The target was a 2Fe-2S ferredoxin-type domain-containing protein from unclassified Bdellovibrionales.

Target sequence: MPDKLHKIKILPLNKEIWIDEITDVREALLKEGIKLKSICGGYSQCGMCKVKIIEGKEFISEIKFLEKGLLGNVFHITKERLSCQLYIKGDITIEIPNN

Starting nanobody, numbered sequentially: DVQLVESGGGSVQAGGSLRLSCAASGKNFRVLGMGWFRQAPGKEREGVAAGITKTGATYYADSVKGRFTVSLDNAENTVYLQMNSLKPEDTALYYCAAVVFAVDSSGDFYVDDYWGQGTQVTVSS

The predicted pose of the binder on its target:
């Protein structure tokens, strides 16, 4: 059987894509040709692809030490996640930050 | 179900080098990233260095930049920490940590972290 697919609405693009539960959000965005530019503050961090969770926070994977260390203690305020660490079990809305 | 086994700790003189390693083993998991933390007596545990599996990006605490190098062997689920130009203030218990994507006995996918027991690094002046 095909894996369950979930919808990601992507702001500010207003694009919708579909993802299974075993693919991280970064890979799904890249497969759809969506450019992920780092805004996390370092020229040496070209692989850090932050997204902001707008809706569906109950469906996202738990944040662990790697993201907490890299995003800082303000994660619960900013609602940011590293898309390469983010998996989903339901429909979400994310925002790609401006550079 | 995931176990982390650290090695490579020991005692060295200031200016010396050590290489730590840590391998993750278990079933039905993928490593999303691995890293190193340390805790000196009387101090809080602090992050030292980490690497993200998919992107290869690495991160370092300011106090170790230029002296320590973290690297990942994704095929072996292993992280290394090359520690050069060691200083007495690097003396600490060093912990390996890994973030994994895994499946539980009910078939549910989840992300979790695992920690090693720690390996002692002692740098004498």
């Amino acid at each position: 059987m095909p894996d369950k697919l979930h919808k990601i609405k992507i702001l500010p693009l207003n694009k919708e894509i579909w993802i299974d539960e075993i693919t991280d959000v970064r890979e799904a965005l890249l497969k759809e040709g969506i450019k992920l530019k780092s805004i996390c503050g370092g020229y040496s961090q070209c692989g850090m692809c932050k997204v902001k969770i707008i809706e569906g926070k109950e469906f996202i994977s738990e944040i662990k030490f790697l993201e907490k260390g890299l995003l800082g203690n303000v994660f619960h305020i900013t609602k940011e996640r590293l898309s390469c660490q983010l998996y989903i079990k339901g429909d979400i809305t994310i925002e790609i930050p401006n550079n | 179900d995931v176990q982390l086994v650290e090695s490579g700790g020991g005692s060295v003189q200031a200016g010396g080098s050590l290489r730590l390693s840590c391998a993750a083993s278990g079933k039905n998991f993928r490593v999303l990233g691995m890293g190193w933390f340390r805790q000196a007596p009387g101090k809080e545990r602090e992050g030292v260095a980490a690497g993200i599996t998919k992107t290869g990006a690495t991160y370092y605490a300011d106090s170790v930049k230029g002296r320590f190098t973290v690297s990942l062997d994704n095929a072996e689920n292993t992280v290394y920490l090359q520690m050069n130009s060691l200083k007495p203030e690097d003396t600490a218990l060093y912990y390996c940590a890994a973030v994994v994507f895994a499946v539980d006995s009910s078939g549910d996918f989840y992300v979790d972290d695992y920690w090693g027991q720690g390996t002692q690094v002692t740098v004498s002046s």

All structures and outcomes described here were computational predictions, untested by experiment.

## Trial 1: L32V and V111A

The L32V/V111A variant was predicted to be strongly detrimental. In the parent, the best design so far, CDR1 Leu32 and CDR3 Val111 both lay against target Tyr87. Leu32 also hydrogen-bonded through its backbone to target Gln85, and Val111 touched target Ser61. The variant could not be placed reliably, perhaps because shortening both side chains removed hydrophobic cover from the tyrosine.

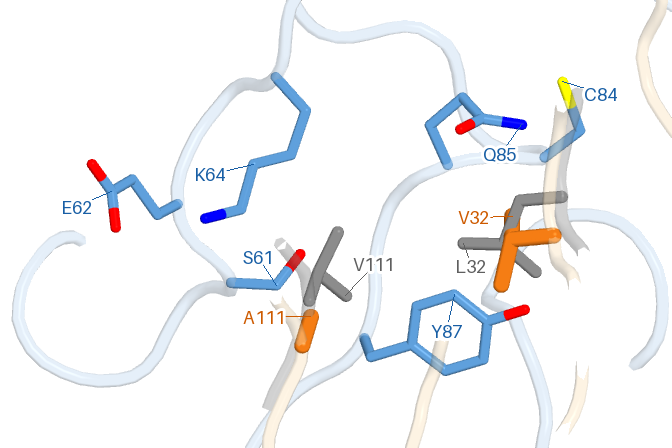
L32V and V111A beside target Ser61, Gln85 and Tyr87, with old side chains gray, new ones orange and target residues blue. Only one of the repeated predictions is pictured each time, with dashes for its possible hydrogen bonds; the text goes by what most predictions agree on, which may be fewer bonds.

## Trial 2: G51R and Y59W

G51R with Y59W, both in CDR2, improved predicted binding, and both were carried forward. Tyr59 had rested against target Leu70, whereas the larger Trp59 ring also covered Gly69 of the same helix. Arg51 only grazed target Leu66, and binder Thr55 gained contact with target Cys84. Broader aromatic packing was a plausible cause, although neither substitution was tested alone.

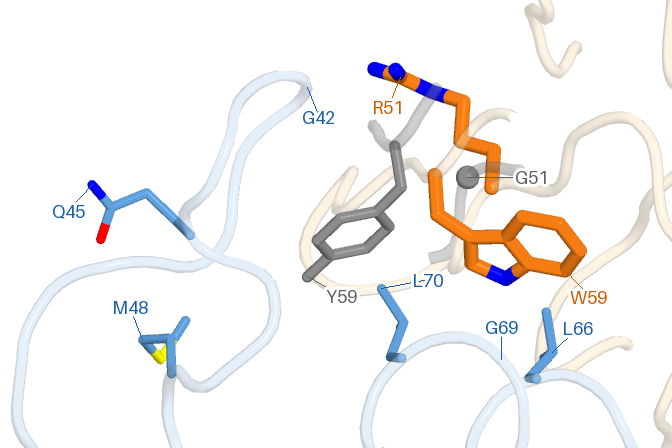
G51R and Y59W near target Leu66, Gly69 and Leu70.

## Trial 3: V99M

Introducing V99M was expected to weaken binding greatly, so the parent was kept. CDR3 Val99 had nestled against target Lys64, Phe65 and Leu66, and no dependable complex emerged with methionine. The site probably suited a compact, branched side chain better than a long, flexible one.

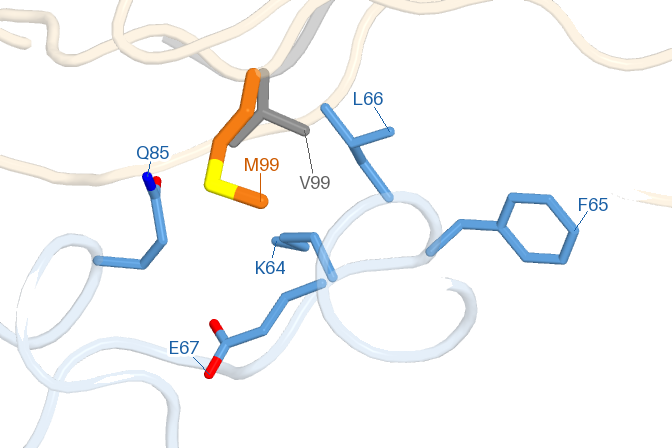
V99M beside target Lys64, Phe65 and Leu66.

## Trial 4: A97L

The computed affinity of A97L came out behind the parent's. CDR3 Ala97 had fitted against target Phe65, but leucine scarcely touched that ring, and binder Val99 and Asp113 lost contact with it. The added bulk apparently shifted the interface, and new CDR2 contacts with target Leu66, Leu70 and Gln85 did not compensate.

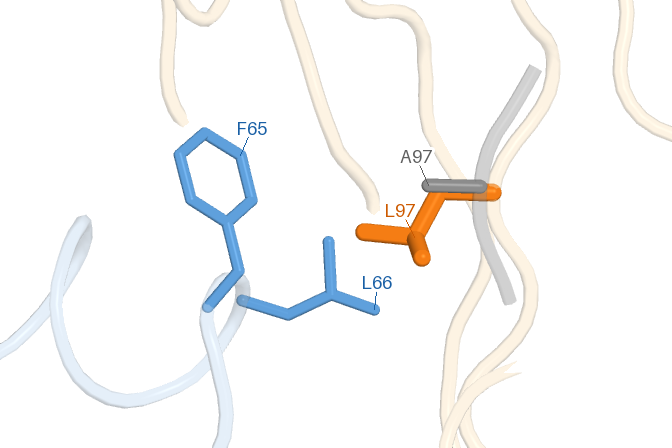
A97L with target Phe65 and Leu66.

## Trial 5: A97M and F109I

For A97M with F109I, the computed verdict was a severe loss. CDR3 Phe109 had lain against target Ile22 and formed a backbone hydrogen bond to target Lys89. The variant's binding geometry was uncertain. Crowding of target Phe65 by Met97 would fit the leucine result, but removal of the aromatic ring could also have mattered.

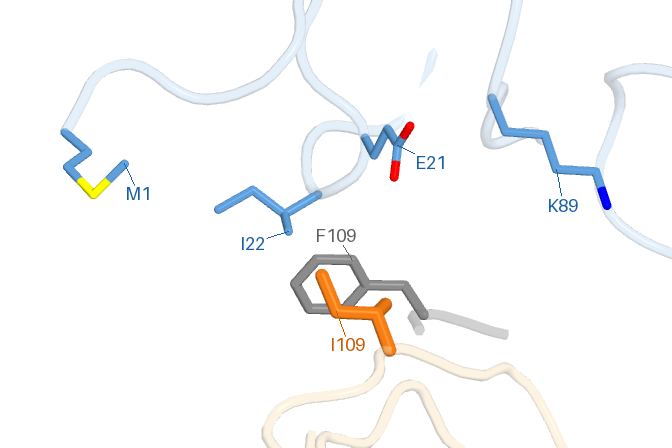
F109I near target Glu21, Ile22 and Lys89.

## Trial 6: V111D and D112W

V111D with D112W sharply impaired modelled binding. In CDR3, Asp111 gave up valine's contacts with target Ser61 and Tyr87 for packing and a backbone hydrogen bond with target Lys64. Trp112 merely brushed that lysine, losing aspartate's salt bridge. Either the lost nonpolar packing or the bulky tryptophan could have been responsible.

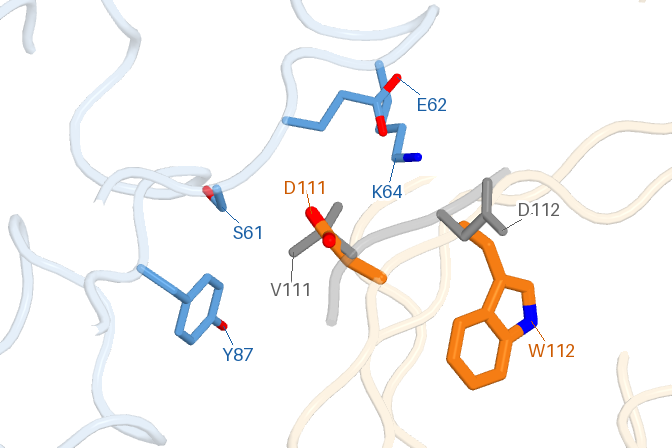
V111D and D112W beside target Ser61, Lys64 and Tyr87.

## Trial 7: R30I

With R30I introduced, binding was predicted to stay about the same, and the parent was retained. CDR1 Arg30 had hydrogen-bonded to the target's Tyr87 and Ile22 backbone, whereas isoleucine hardly reached the tyrosine. These bonds may have contributed little net energy, as is common where water competes for polar groups.

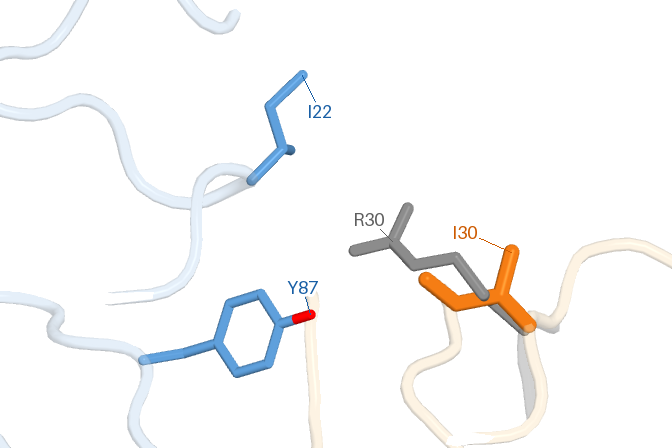
R30I with target Ile22 and Tyr87.

## Trial 8: F101L

The predicted affinity of F101L came out ahead, making this variant the parent. CDR3 Leu101 kept phenylalanine's contacts with target Ile22 and Tyr87, while binder Ala50 and Ile52 gained contacts with target Phe65 and Gln85, respectively. The smaller hydrophobic side chain may have let the nanobody settle more closely.

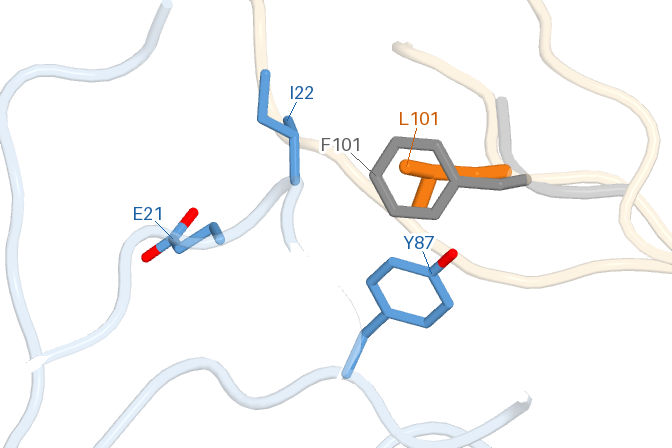
F101L beside target Ile22 and Tyr87.

## Trial 9: T55L and Y110R

The T55L/Y110R variant was computed to be highly unfavorable. CDR2 Leu55 kept threonine's contacts with target Arg26 and Cys84 but exchanged target Gly47 for Cys46, and binder Lys54 lost its packing against target Asp24. CDR3 position 110 only skimmed target Lys89 in either form. Leucine may have displaced CDR2, although repulsion between the new arginine and target Lys89 was also possible.

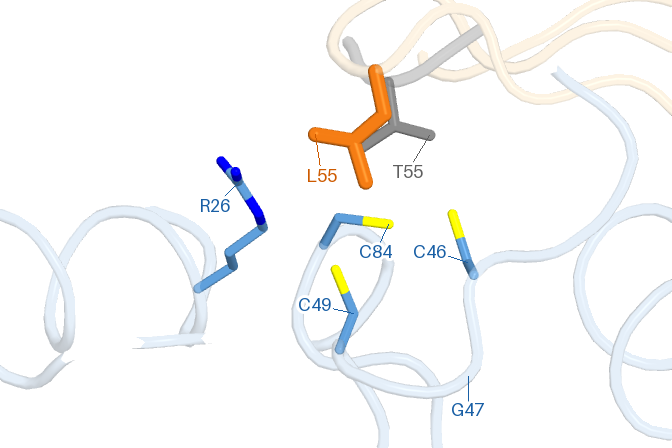
T55L among target Arg26, Cys46, Gly47 and Cys84.

## Trial 10: N28T and D112P

N28T with D112P improved modelled binding, and both entered the parent. CDR1 position 28 had no persistent target contact before or after, but neighboring Phe29 now met target Ile22. Pro112 gave up the salt bridge to target Lys64, which was evidently dispensable here. Direct contacts did not explain the gain, which may have reflected altered loop shape.

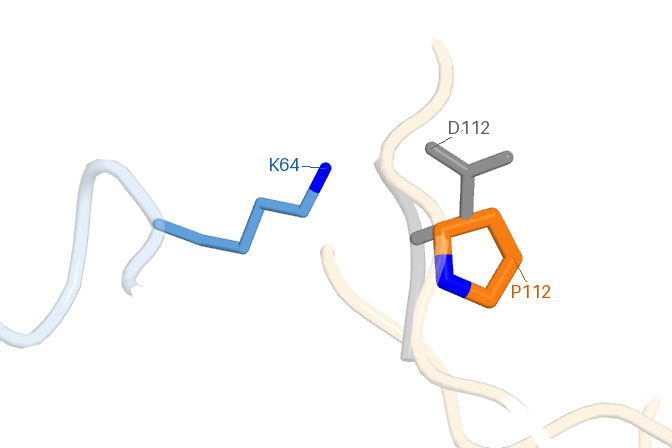
D112P beside target Lys64.

## Trial 11: I52Y and F109N

Introducing I52Y and F109N was predicted to weaken binding severely. CDR2 Ile52 had sat among target Leu66, Cys84 and Gln85. Tyrosine reached target Met48 and Leu82 and hydrogen-bonded to the Leu66 backbone, but target Phe65 lost its packing with binder Ala50 and its hydrogen bond from binder Trp59. Polar Asn109 barely met target Ile22. Both displacement and lost hydrophobic contact were plausible causes.

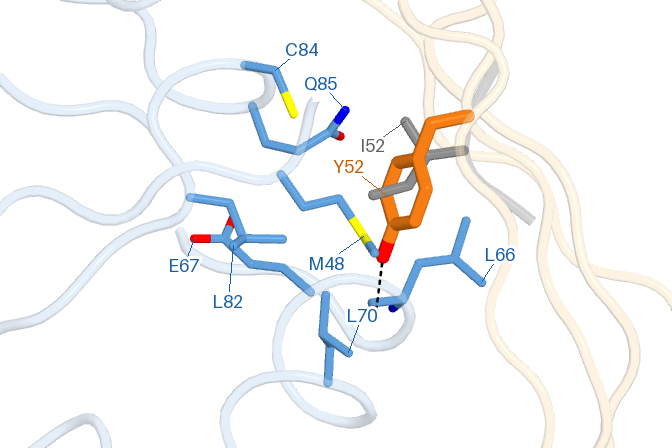
I52Y among target Met48, Leu66, Leu82 and Gln85.

## Trial 12: D108Q and D113R

The computed affinity of D108Q/D113R fell far behind the parent's. In CDR3, Asp108 had formed a salt bridge with target Lys4, and Asp113 had lightly touched target Lys64 and Phe65. No reliable complex emerged, but a more positive loop might have suited these lysines poorly.

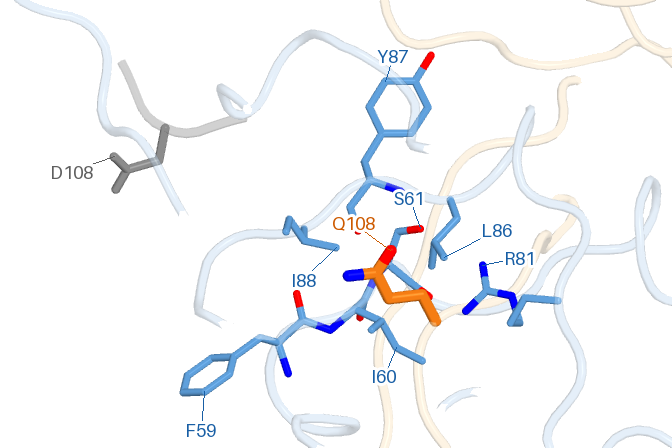
D108Q, overlaid on the parent's pose, with target Phe59, Ser61 and Tyr87.

## Trial 13: L32A and G35L

For L32A with G35L, both in CDR1, the predicted verdict was strongly negative. Leu32 had covered target Tyr87, and Gly35 had just reached target Phe65. The variant's placement was unresolved; alanine may have left a gap, or Leu35 may have crowded the phenylalanine.

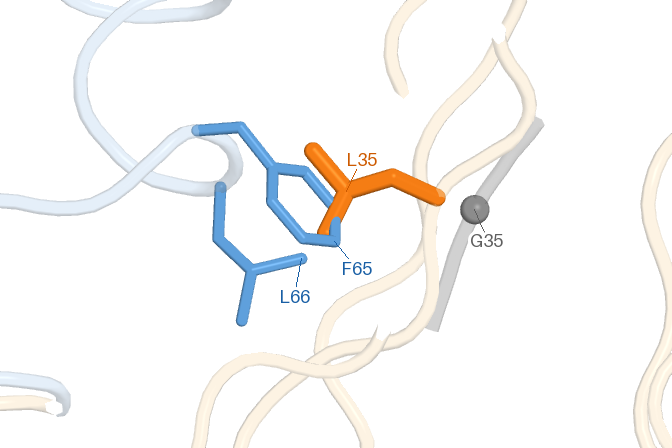
G35L, overlaid on the parent's pose, near target Phe65 and Leu66.

## Trial 14: G33N and I52P

G33N with I52P greatly impaired predicted binding. CDR1 Gly33 had grazed target Leu66, beside the patch occupied by binder Ile52. No trustworthy arrangement was found for the variant. Replacing glycine and introducing proline both restrict the backbone, so either could have distorted the loops.

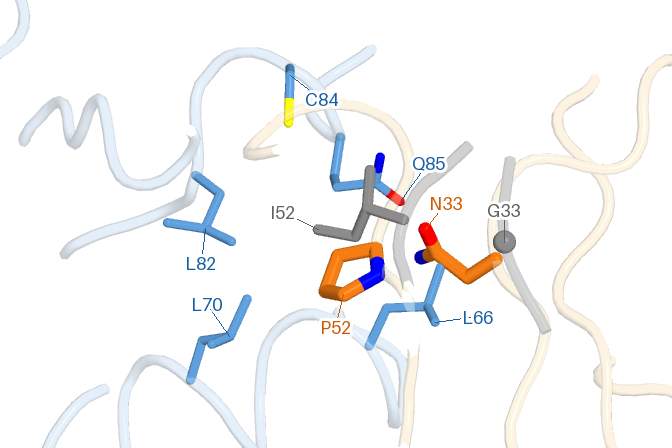
G33N and I52P, overlaid on the parent's pose, near target Leu66, Cys84 and Gln85.

## Trial 15: W59Y and L101I

With W59Y and L101I introduced, binding was expected to be far weaker. Trp59 had spread across target Phe65, Gly69 and Leu70 and hydrogen-bonded to that helix's backbone, while Leu101 had met target Ile22 and Tyr87. The variant could not be positioned with confidence. The smaller ring, or isoleucine's branching nearer the backbone, may have spoiled the fit.

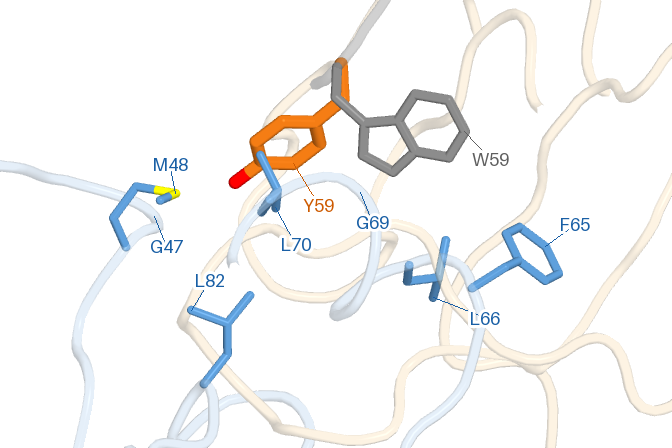
W59Y, overlaid on the parent's pose, beside target Phe65, Gly69 and Leu70.

## Trial 16: L32G and A50Y

The modelled affinity of L32G/A50Y trailed the parent's. Gly32 made a backbone hydrogen bond to target Gln85 but lost leucine's contact with target Tyr87. CDR2 Tyr50 extended beyond alanine's partner, target Phe65, to Leu66 and Gly69, while the hydrogen bonding of binder Trp59 moved from the target's Phe65 and Leu66 backbone to Gly69. The added packing apparently failed to offset these disturbances.

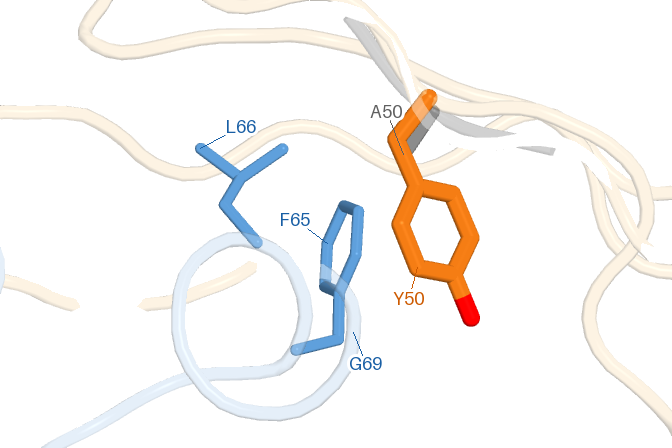
A50Y beside target Phe65, Leu66 and Gly69.

## Trial 17: R30K and A50G

The R30K/A50G variant was predicted to be detrimental. Lys30 lacked arginine's hydrogen bonds, and Gly50 no longer touched target Phe65. Binder Phe29 also left target Ile22, and binder Trp59 lost its bonds to the target helix. The earlier tolerance of R30I pointed tentatively to the missing alanine methyl group, although the parent had since changed.

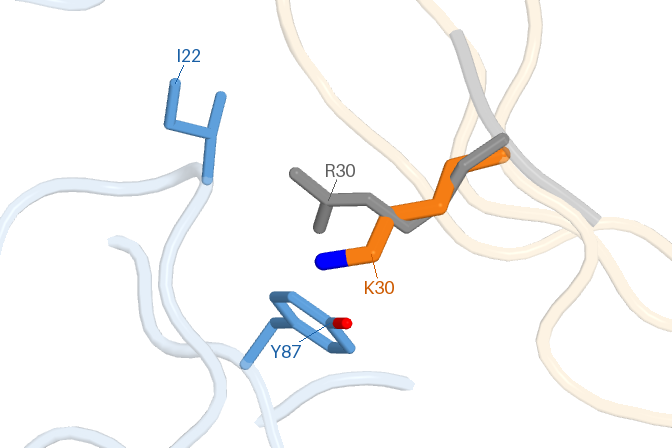
R30K with target Ile22 and Tyr87.

## Trial 18: K54R and D113M

K54R with D113M severely impaired computed binding. CDR2 Lys54 had formed salt bridges with target Asp24 and Glu27. Arginine preserved the charge but altered its geometry, while Met113 removed a negative charge near target Lys64. Without a dependable structure, the cause remained unclear.

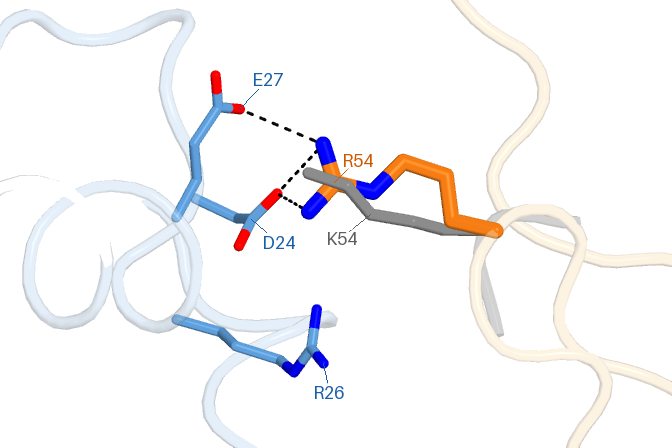
K54R near target Asp24, Arg26 and Glu27.

## Trial 19: V99P

Introducing V99P was predicted to weaken binding greatly, and the parent stood. Valine had packed against target Lys64, Phe65 and Leu66, but the variant had no well-defined binding mode. Although similarly compact, proline lacks a backbone amide hydrogen and may have deformed the base of CDR3.

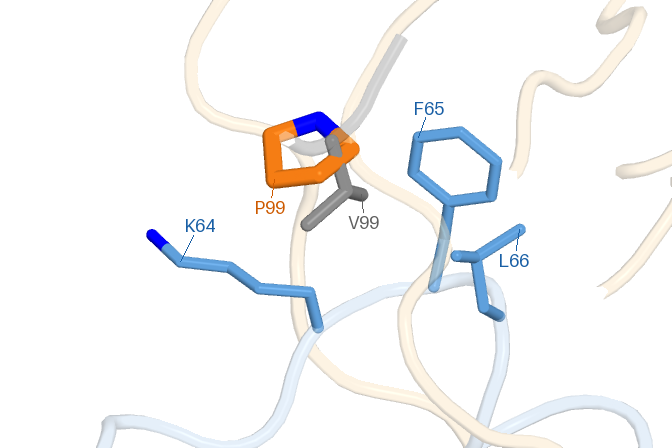
V99P, overlaid on the parent's pose, beside target Lys64, Phe65 and Leu66.

## The resulting design and the target's preferences

The best design carried N28T, G51R, Y59W, F101L and D112P. It was predicted to bind far better than the starting nanobody, with a confidently modelled interface.

Final sequence: DVQLVESGGGSVQAGGSLRLSCAASGKTFRVLGMGWFRQAPGKEREGVAARITKTGATWYADSVKGRFTVSLDNAENTVYLQMNSLKPEDTALYYCAAVVLAVDSSGDFYVPDYWGQGTQVTVSS

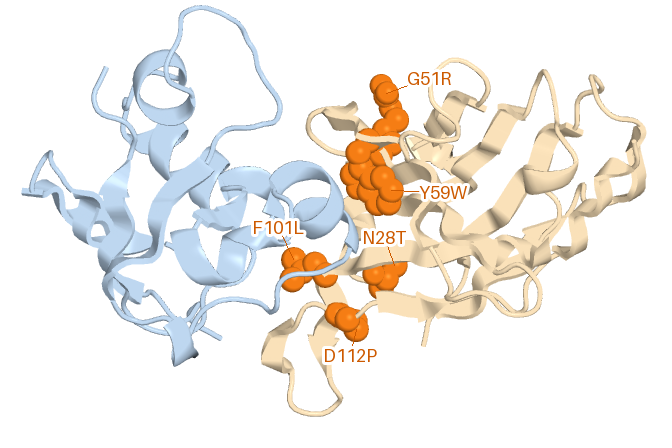
The final complex, with the target pale blue, the binder pale orange and the substituted side chains as orange spheres.

The predictions favored closely fitted hydrophobic contacts on two target surfaces. Around the target helix from Phe65 to Leu70, they favored a binder with broad, hydrogen-bonding tryptophan at 59, small alanines at 50 and 97, and branched Ile52 and Val99, alongside the unvaried framework Phe37. At target Ile22 and Tyr87, they preferred binder Leu101 to phenylalanine, with nonpolar Leu32, Phe109 and Val111 nearby.

At the edges, the favored binder kept small Thr55 against target Gly47 and Cys84, Lys54 opposite target Asp24 and Glu27, and Asp108 opposite target Lys4, although support for these came only from paired substitutions. The polar contacts of binder Arg30 and Asp112 appeared dispensable. The predictions argued most directly against extra bulk at binder position 97 and methionine or proline at 99, and more tentatively against trimming Leu32, replacing Ile52 or removing the negative charges at 108 and 113.